User: A phenylalanine sits in a loop among acidic residues on my target, the large ribosomal subunit protein mL53 from Thalassiosirophycidae. What does a nanobody need at this site?

Target: MPLKVTKDMSSHLIKYIRTVDISFNPFDMRTRSARELLRQINVDRYRRANPKLKIKTNILSTPHAPSVKFAFVDGTDKNFDSKEFLADEMLMDVWRTAMKMDDDFELEGKNVEDM

Starting nanobody: QVQLQESGGGLVQPGGSLRLSCAASGFTFSDEFMYWVRQAPEKGLEWVSTIFWNGGYIYYADSVKGRFTVSRDNAKNTLYLQMNSLKPEDAAQYYCAKNAEDSSGILRPYRGQGTQVTVSS

The two are predicted to dock like this:
């Protein structure tokens, strides 16, 4: 059973993300988690929470393992070997990062809107 | 070198209890969220529970909420899963897990070898 995302978790999950870059070959049998992650993040509540969010889907024509890459507002990224994860495992890791960024932004006096 | 060693599995009757442990080394345990996943025969992995580094955020799958309790002891680098009111559907190989980058900077889940939980009369 997948992880349930609360309202508070949703706003923190997406707040610091600039882009999500999802790549897969549709005939590759290892794409389930990447497809599920795309389904979970491509919803109106996330667009409302982060209007600058860009979700890129790259459909590959060649044999290539699926990947999911999150790029954050501070220029860092997380690149997941998505065939090895449940979608919820990747989303939880992104939420962990967002929680740490909340602390870092508060400590430095930064505002995500200025980025 | 991330190392995770699960223990505490066994055979228990329905309604019984077990406490799983996960000994961790090779990383700064107190900086990480940790999680439990399980795999029943002929099924895929199912997420069970997550606990953040400070113990302030704890999450459970609906199927185990109210029966399972995840905890951690950062001084002992150990993750726990207390399982009460066990049901036959809880029978599975249980793994503790964390995410880590490989040498190329790509994130992969690291799981131990797991510990078997069997629920039968």
């Amino acid at each position: 059973m997948p992880l349930k995302v609360t309202k508070d978790m949703s706003s923190h999950l997406i707040k610091y993300i600039r882009t999500v870059d999802i790549s897969f070959n549709p005939f590759d049998m290892r794409t389930r988690s990447a497809r599920e992650l795309l389904r979970q993040i491509n919803v109106d509540r996330y667009r409302r929470a982060n209007p600058k969010l860009k979700i890129k889907t790259n459909i590959l024509s060649t044999p290539h393992a699926p990947s999911v890459k999150f790029a954050f507002v501070d220029g860092t990224d997380k690149n997941f070997d998505s065939k090895e994860f449940l979608a919820d495992e990747m989303l939880m890791d992104v939420w962990r990062t967002a929680m740490k960024m909340d602390d870092d932004f508060e400590l430095e006096g930064k505002n995500v809107e200025d980025m | 070198q991330v190392q995770l060693q699960e223990s505490g599995g066994g055979l228990v009757q329905p309604g019984g209890s077990l406490r799983l442990s996960c000994a961790a080394s090779g990383f700064t345990f107190s900086d990480e969220f940790m999680y439990w996943v399980r795999q029943a025969p002929e099924k895929g992995l199912e997420w069970v529970s997550t606990i953040f580094w400070n113990g302030g955020y704890i999450y459970y799958a609906d199927s185990v909420k109210g029966r399972f309790t995840v905890s951690r002891d950062n001084a002992k680098n150990t993750l726990y899963l207390q399982m009460n009111s066990l049901k036959p559907e809880d029978a599975a190989q249980y793994y503790c897990a964390k995410n880590a980058e490989d040498s190329s900077g790509i994130l992969r889940p690291y799981r131990g070898q797991g510990t078997q939980v069997t629920v039968s009369s």

Reply: That residue is the target's Phe85, and the nanobody's CDR3 loop gathers around it. CDR1 and CDR2 face the neighbouring target helix, which carries Glu89, Met92, Asp93, Trp95 and Arg96. All structures and effects here are computed predictions, and real binding may differ.

User: What happens with Arg108Lys and Pro109Leu in the binder?

Reply: In CDR3, Arg108 forms a salt bridge with target Asp81, close to the like charge of Lys83, while Pro109 rests against target Glu84 and Phe85. The pair is predicted to be strongly deleterious. No reliable binding arrangement emerges, and neither change can be blamed separately.

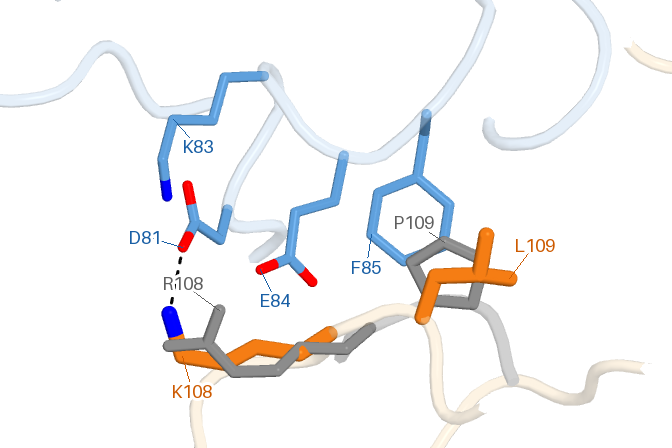
Arg108Lys and Pro109Leu, with old side chains gray, new ones orange, and target Asp81, Lys83, Glu84 and Phe85 blue. Throughout, dashed lines are the polar contacts of just the one model drawn; the text goes by what most predictions agree on, which may be fewer bonds.

User: And Tyr59Val with Pro109Ser?

Reply: Tyr59 in CDR2 lies against target Leu3, Met92 and Trp95, and Pro109 against Glu84 and Phe85. Relative to the start, this is predicted to be strongly deleterious. The nanobody's placement becomes uncertain. Valine may be too short for that hydrophobic patch, or serine may loosen CDR3.

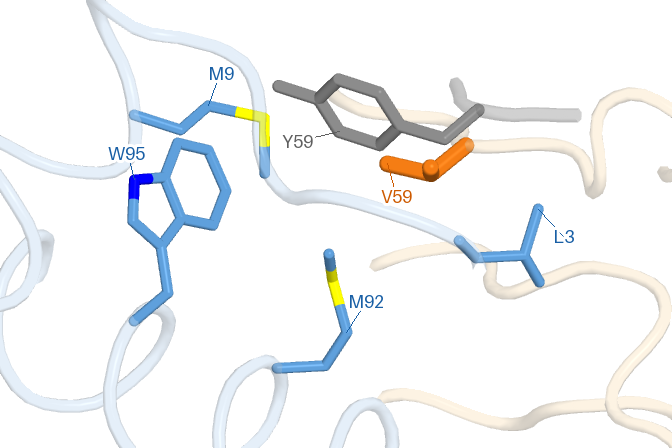
Tyr59Val beside target Leu3, Met9, Met92 and Trp95.

User: What about Tyr59His with Asn99Gly?

Reply: Tyr59 covers that same patch, while Asn99 in CDR3 touches target Phe85 and hydrogen bonds to Asp93. The design is predicted to be deleterious. Its docking is unresolved, though glycine has no side chain to supply that bond and histidine offers less hydrophobic surface.

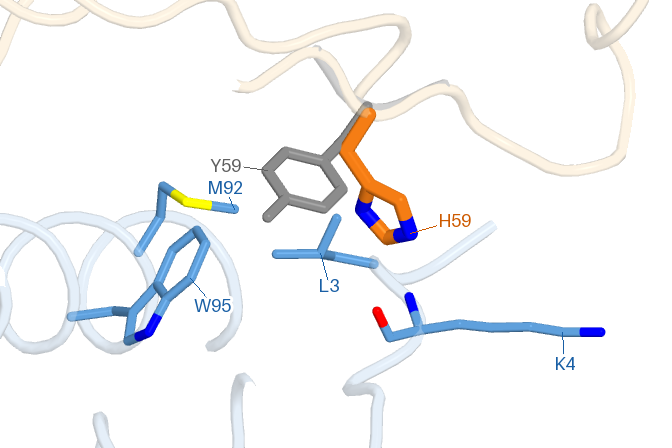
Tyr59His, overlaid on the earlier pose, with target Leu3, Met92 and Trp95.

User: Suppose the changes are Asn99Pro and Pro109Ala.

Reply: Both original residues touch target Phe85, with Asn99 also reaching Asp93 and Pro109 reaching Glu84. The combination is predicted to be neutral, so the start remains the best design so far. Pro99 still meets Phe85, and Ala109 contacts Glu84 and adds a backbone hydrogen bond to it. The bond to Asp93 disappears, as does binder Tyr35's bond to target Glu89, but the backbone of binder Asp31 now bonds to target Arg96. Gains may offset losses.

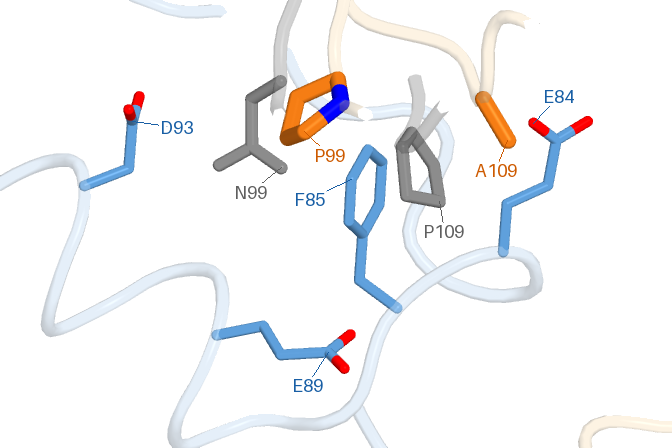
Pro109Ala and Asn99Pro with target Glu84, Phe85, Glu89 and Asp93.

User: How do Gly56Lys and Glu101Tyr fare?

Reply: Neither Gly56 in CDR2 nor Glu101 in CDR3 has a consistent target contact. Together the changes are predicted to be beneficial, and both carry forward in the best design so far. Lys56 finds no steady partner, and Tyr101 only grazes target Asp77 and Lys78, so contacts explain little. Both changes make the binder's net charge more positive, which may suit this acidic site.

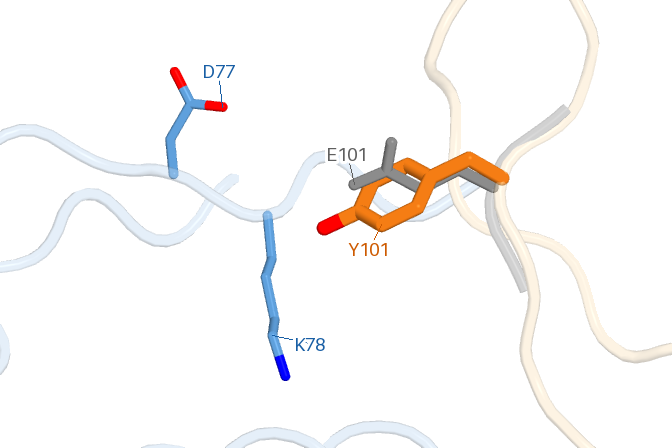
Glu101Tyr near target Asp77 and Lys78.

User: What do Phe33Ile and Tyr35Ile do on that background?

Reply: These CDR1 rings face the target helix, Phe33 against Met92, Asp93 and Arg96, and Tyr35 hydrogen bonded to Glu89. Replacing both is predicted to be strongly deleterious. The complex is poorly defined, perhaps because branched isoleucines cannot reproduce the broad aromatic surface.

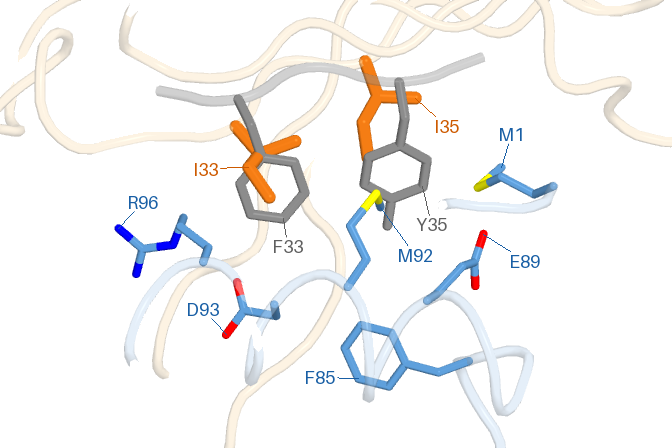
Phe33Ile and Tyr35Ile with target Glu89, Met92, Asp93 and Arg96.

User: And Pro109Ile alone?

Reply: Pro109 sits against target Glu84 and Phe85. This single change is predicted to be strongly deleterious. There is no dependable structure to inspect, but since a design with alanine here holds level, excess bulk is a plausible cause.

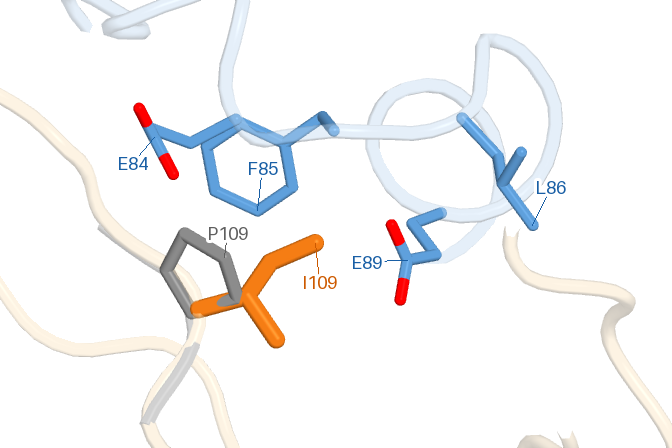
Pro109Ile, overlaid on the earlier pose, with target Glu84, Phe85, Leu86 and Glu89.

User: What about Arg108Met?

Reply: Arg108 pairs with target Asp81, near Lys83. Methionine is predicted to be strongly deleterious. It touches Asp81 and Glu84 but cannot form a salt bridge, and target Trp95 loses its packing with binder Phe52 and its hydrogen bond with Tyr59. Removing a positive charge beside acidic residues probably contributes.

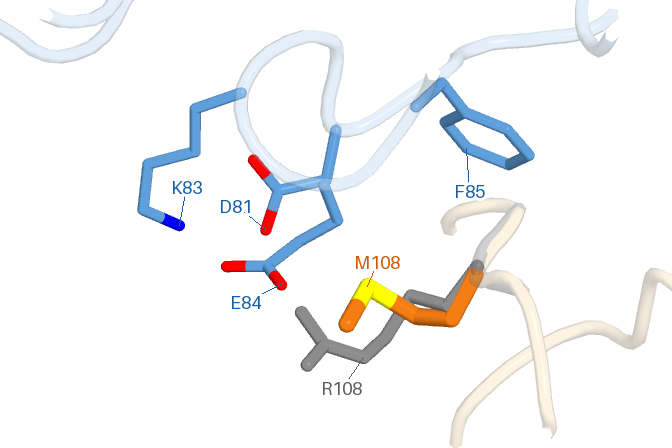
Arg108Met among target Asp81, Lys83, Glu84 and Phe85.

User: How about Tyr35Asn with Leu107Thr?

Reply: Tyr35 bonds to target Glu89. Leu107 in CDR3 leans on target Lys78 and Phe80, and its backbone pairs with those of Asn79 and Asp81. This design is predicted to be neutral and is not carried forward. Asn35 only brushes Glu89, while Thr107 keeps the backbone pairing and touches Phe80 and Phe85. The same Trp95 contacts are lost, but others may compensate: binder Val37 meets target Leu86, Trp47 meets Asp88, and Lys56 pairs backbones with Leu3.

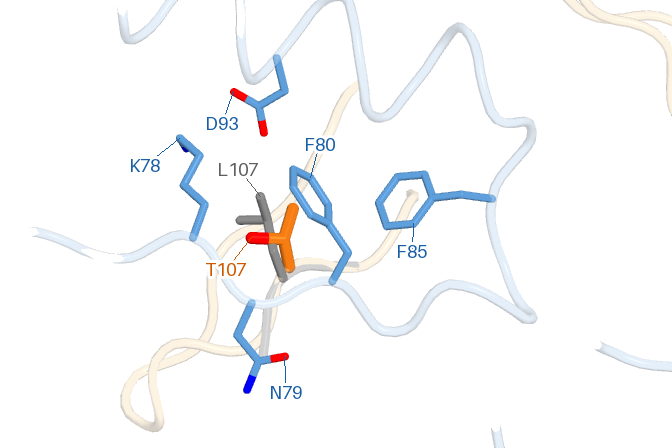
Leu107Thr with target Lys78, Asn79, Phe80 and Phe85.

User: What is expected of Asn99Arg with Arg108Lys?

Reply: Asn99 contacts target Phe85 and Asp93, and Arg108 pairs with Asp81. The effect is predicted to be strongly deleterious, with no trustworthy placement of the nanobody. Adding positive charge is apparently not enough at this acidic site.

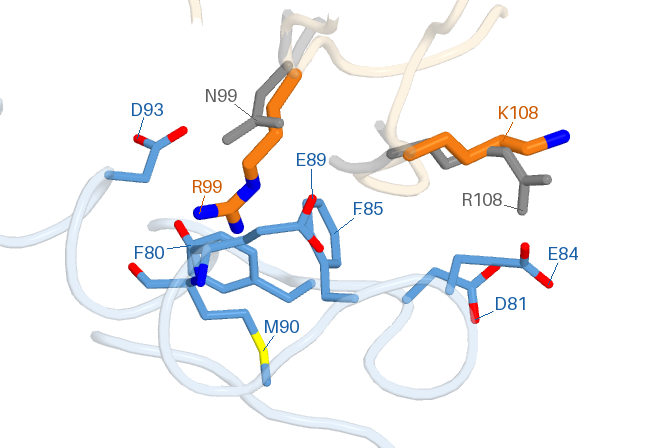
Asn99Arg and Arg108Lys, overlaid on the earlier pose, with target Asp81, Phe85, Glu89 and Asp93.

User: And Tyr35Leu with Pro109Lys?

Reply: Tyr35 bonds to target Glu89, and Pro109 nestles against Glu84 and Phe85. These changes are predicted to be strongly deleterious. The binding geometry is unclear, but leucine cannot make tyrosine's hydrogen bond, and lysine may be too large for proline's place.

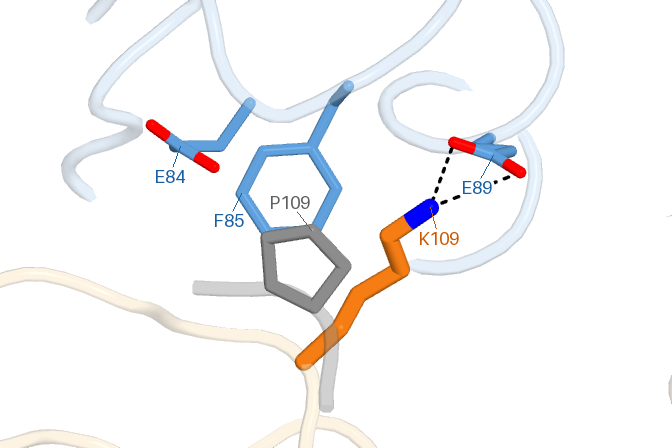
Pro109Lys beside target Glu84, Phe85 and Glu89.

User: What does Ala100Gly do?

Reply: Ala100 in CDR3 makes no lasting contact with the target. The change is predicted to be beneficial, and it joins Lys56 and Tyr101 in the best design so far. Gly100 has no steady contact either, but its neighbours shift. Asn99 adds a hydrogen bond to the backbone of target Glu89, Ile106 reaches Phe80, and Arg108 leaves Asp81. Glycine's flexibility may let the loop settle more comfortably.

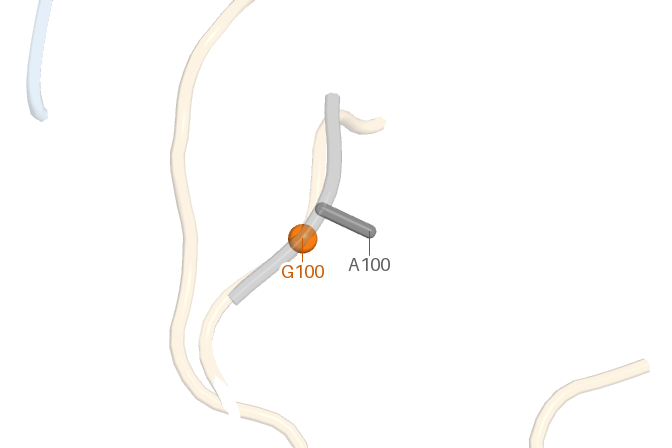
Ala100Gly, with no target residue close enough to be drawn.

User: From there, what about Phe52Tyr and Asn99Asp?

Reply: Phe52 in CDR2 presses against target Met92, Arg96 and Met99. Binder Asn99 touches Phe85 and bonds to Asp93 and the Glu89 backbone. The pair is predicted to be strongly deleterious, leaving no convincing complex. Aspartate may be repelled by Asp93, and the added hydroxyl may fit poorly among methionines.

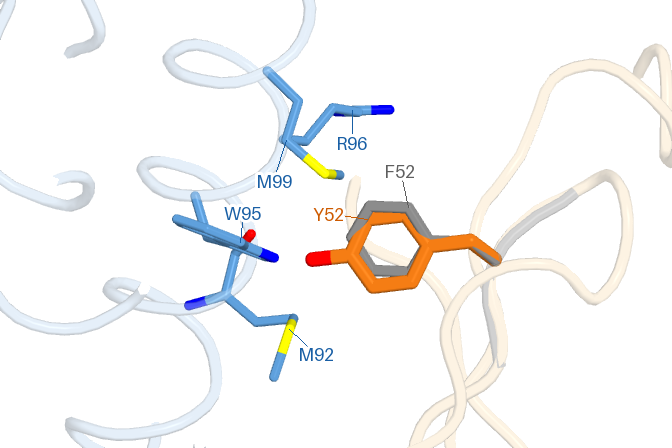
Phe52Tyr, overlaid on the earlier pose, with target Met92, Trp95, Arg96 and Met99.

User: And Asn99Asp with Ile106Ser?

Reply: Asn99 has those same partners, and Ile106 in CDR3 covers target Phe80 and Asp81. This too is predicted to be strongly deleterious, with the docking unsettled. The shared aspartate is a suspect, although serine also gives up hydrophobic surface.

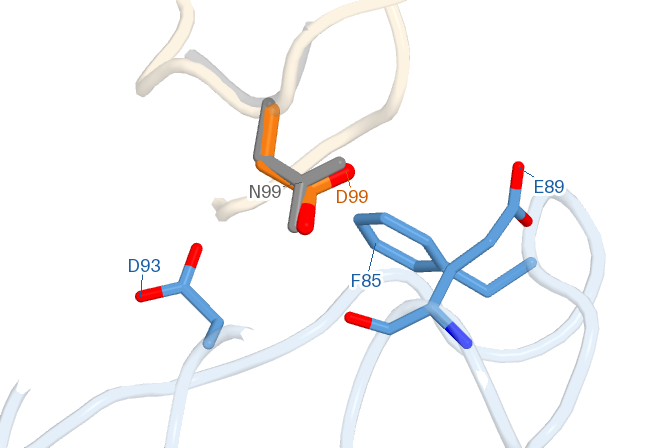
Asn99Asp, overlaid on the earlier pose, with target Phe85, Glu89 and Asp93.

User: How do Asn99Arg and Arg108Lys fare with Gly100 present?

Reply: Asn99 contacts target Phe85, Glu89 and Asp93, whereas Arg108 now just skims Phe85. Again the combination is predicted to be strongly deleterious. No clear arrangement appears, so any flexibility from glycine seems insufficient to accommodate it.

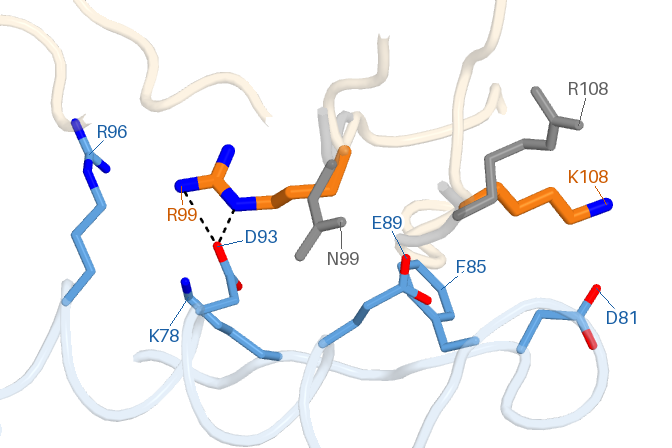
Asn99Arg and Arg108Lys with target Asp81, Phe85, Glu89 and Asp93.

User: What about Asn99Arg by itself?

Reply: Asn99 lies against target Phe85 while bonding to Glu89 and Asp93. Alone, the change is predicted to be strongly deleterious, which could account for the paired result. The new contacts are uncertain, but arginine is probably too long for a space that accepts asparagine and, in one combination, proline.

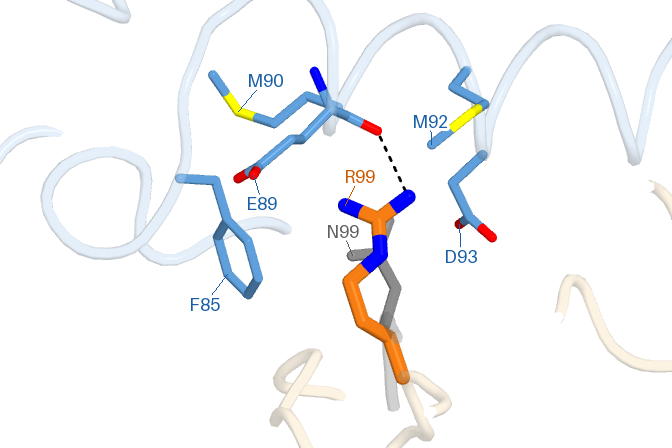
Asn99Arg among target Phe85, Glu89, Met90, Met92 and Asp93.

User: And Thr50Leu with Leu107Phe?

Reply: Thr50 in CDR2 touches target Met92. Leu107 fits against Lys78, Phe80 and Phe85 while pairing backbones with Asn79 and Asp81. The design is predicted to be strongly deleterious, and its orientation is unreliable. Both replacements are larger, so either might crowd the interface.

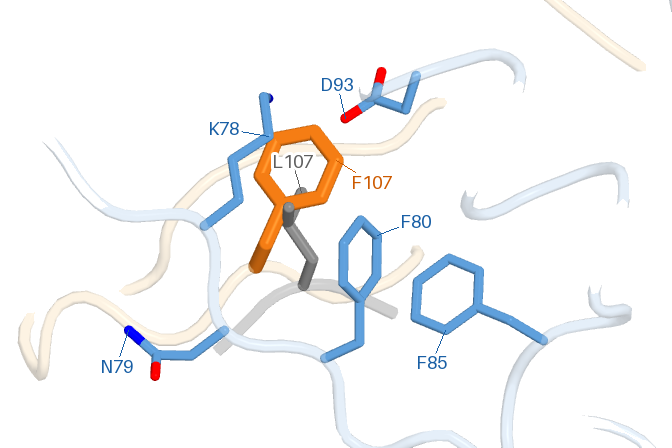
Leu107Phe with target Lys78, Asn79, Phe80 and Phe85.

User: What happens with Arg108Ile?

Reply: Arg108 makes only glancing contact with target Phe85. Isoleucine is predicted to be strongly deleterious, giving no well-defined complex. So light a contact does not explain this, and arginine may matter through loop shape or overall charge.

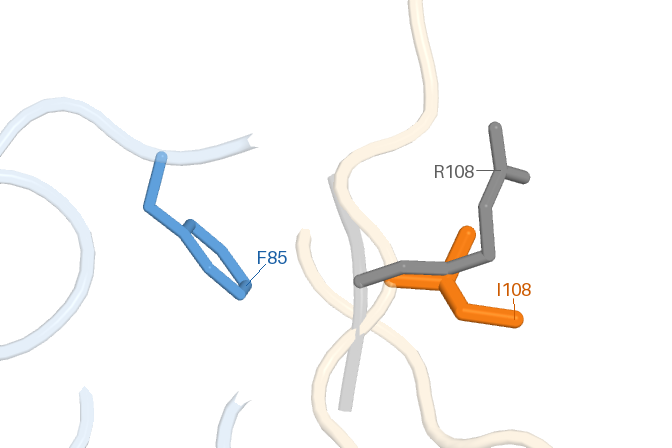
Arg108Ile, overlaid on the earlier pose, beside target Phe85.

User: Which design is best overall?

Reply: The one carrying Gly56Lys, Ala100Gly and Glu101Tyr. Together these are predicted to be strongly beneficial relative to the start, with moderate confidence in the modelled interface.

Its sequence: QVQLQESGGGLVQPGGSLRLSCAASGFTFSDEFMYWVRQAPEKGLEWVSTIFWNGKYIYYADSVKGRFTVSRDNAKNTLYLQMNSLKPEDAAQYYCAKNGYDSSGILRPYRGQGTQVTVSS

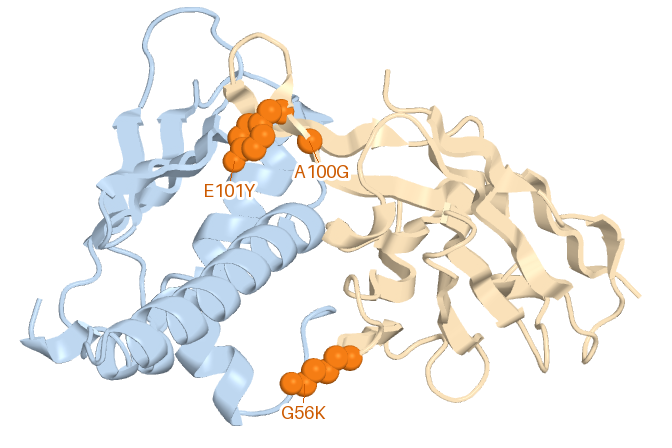
The whole final complex, with the target pale blue, the binder pale orange and side chains that differ from the start as orange spheres.

User: So what does this target want from a binder?

Reply: Along the target helix, the predictions favor aromatic binder residues at 33, 52, 53, 57 and 59 covering Met92, Trp95, Arg96 and Met99, with a small Thr50 among them. Binder Glu32 and Arg111 supply opposite charges for target Arg96 and Glu89. Tyr35 also bonds to Glu89, though asparagine is tolerated there in one combination.

Around target Phe80 and Phe85, they favor a closely fitting CDR3: Asn99 bonding to Asp93, a hydrophobic Ile106, a modestly sized residue at 107 whose backbone pairs with the target strand, arginine at 108 and a compact Pro109. Outside the main contacts, they favor glycine at 100, and Lys56 and Tyr101 as a pair.

They disfavor arginine at binder position 99, bulky residues at 109 and hydrophobic replacements for Arg108. Aspartate at 99, smaller side chains at 33 or 59, and larger ones at 50 or 107 also look unfavorable, although that evidence comes only from paired changes.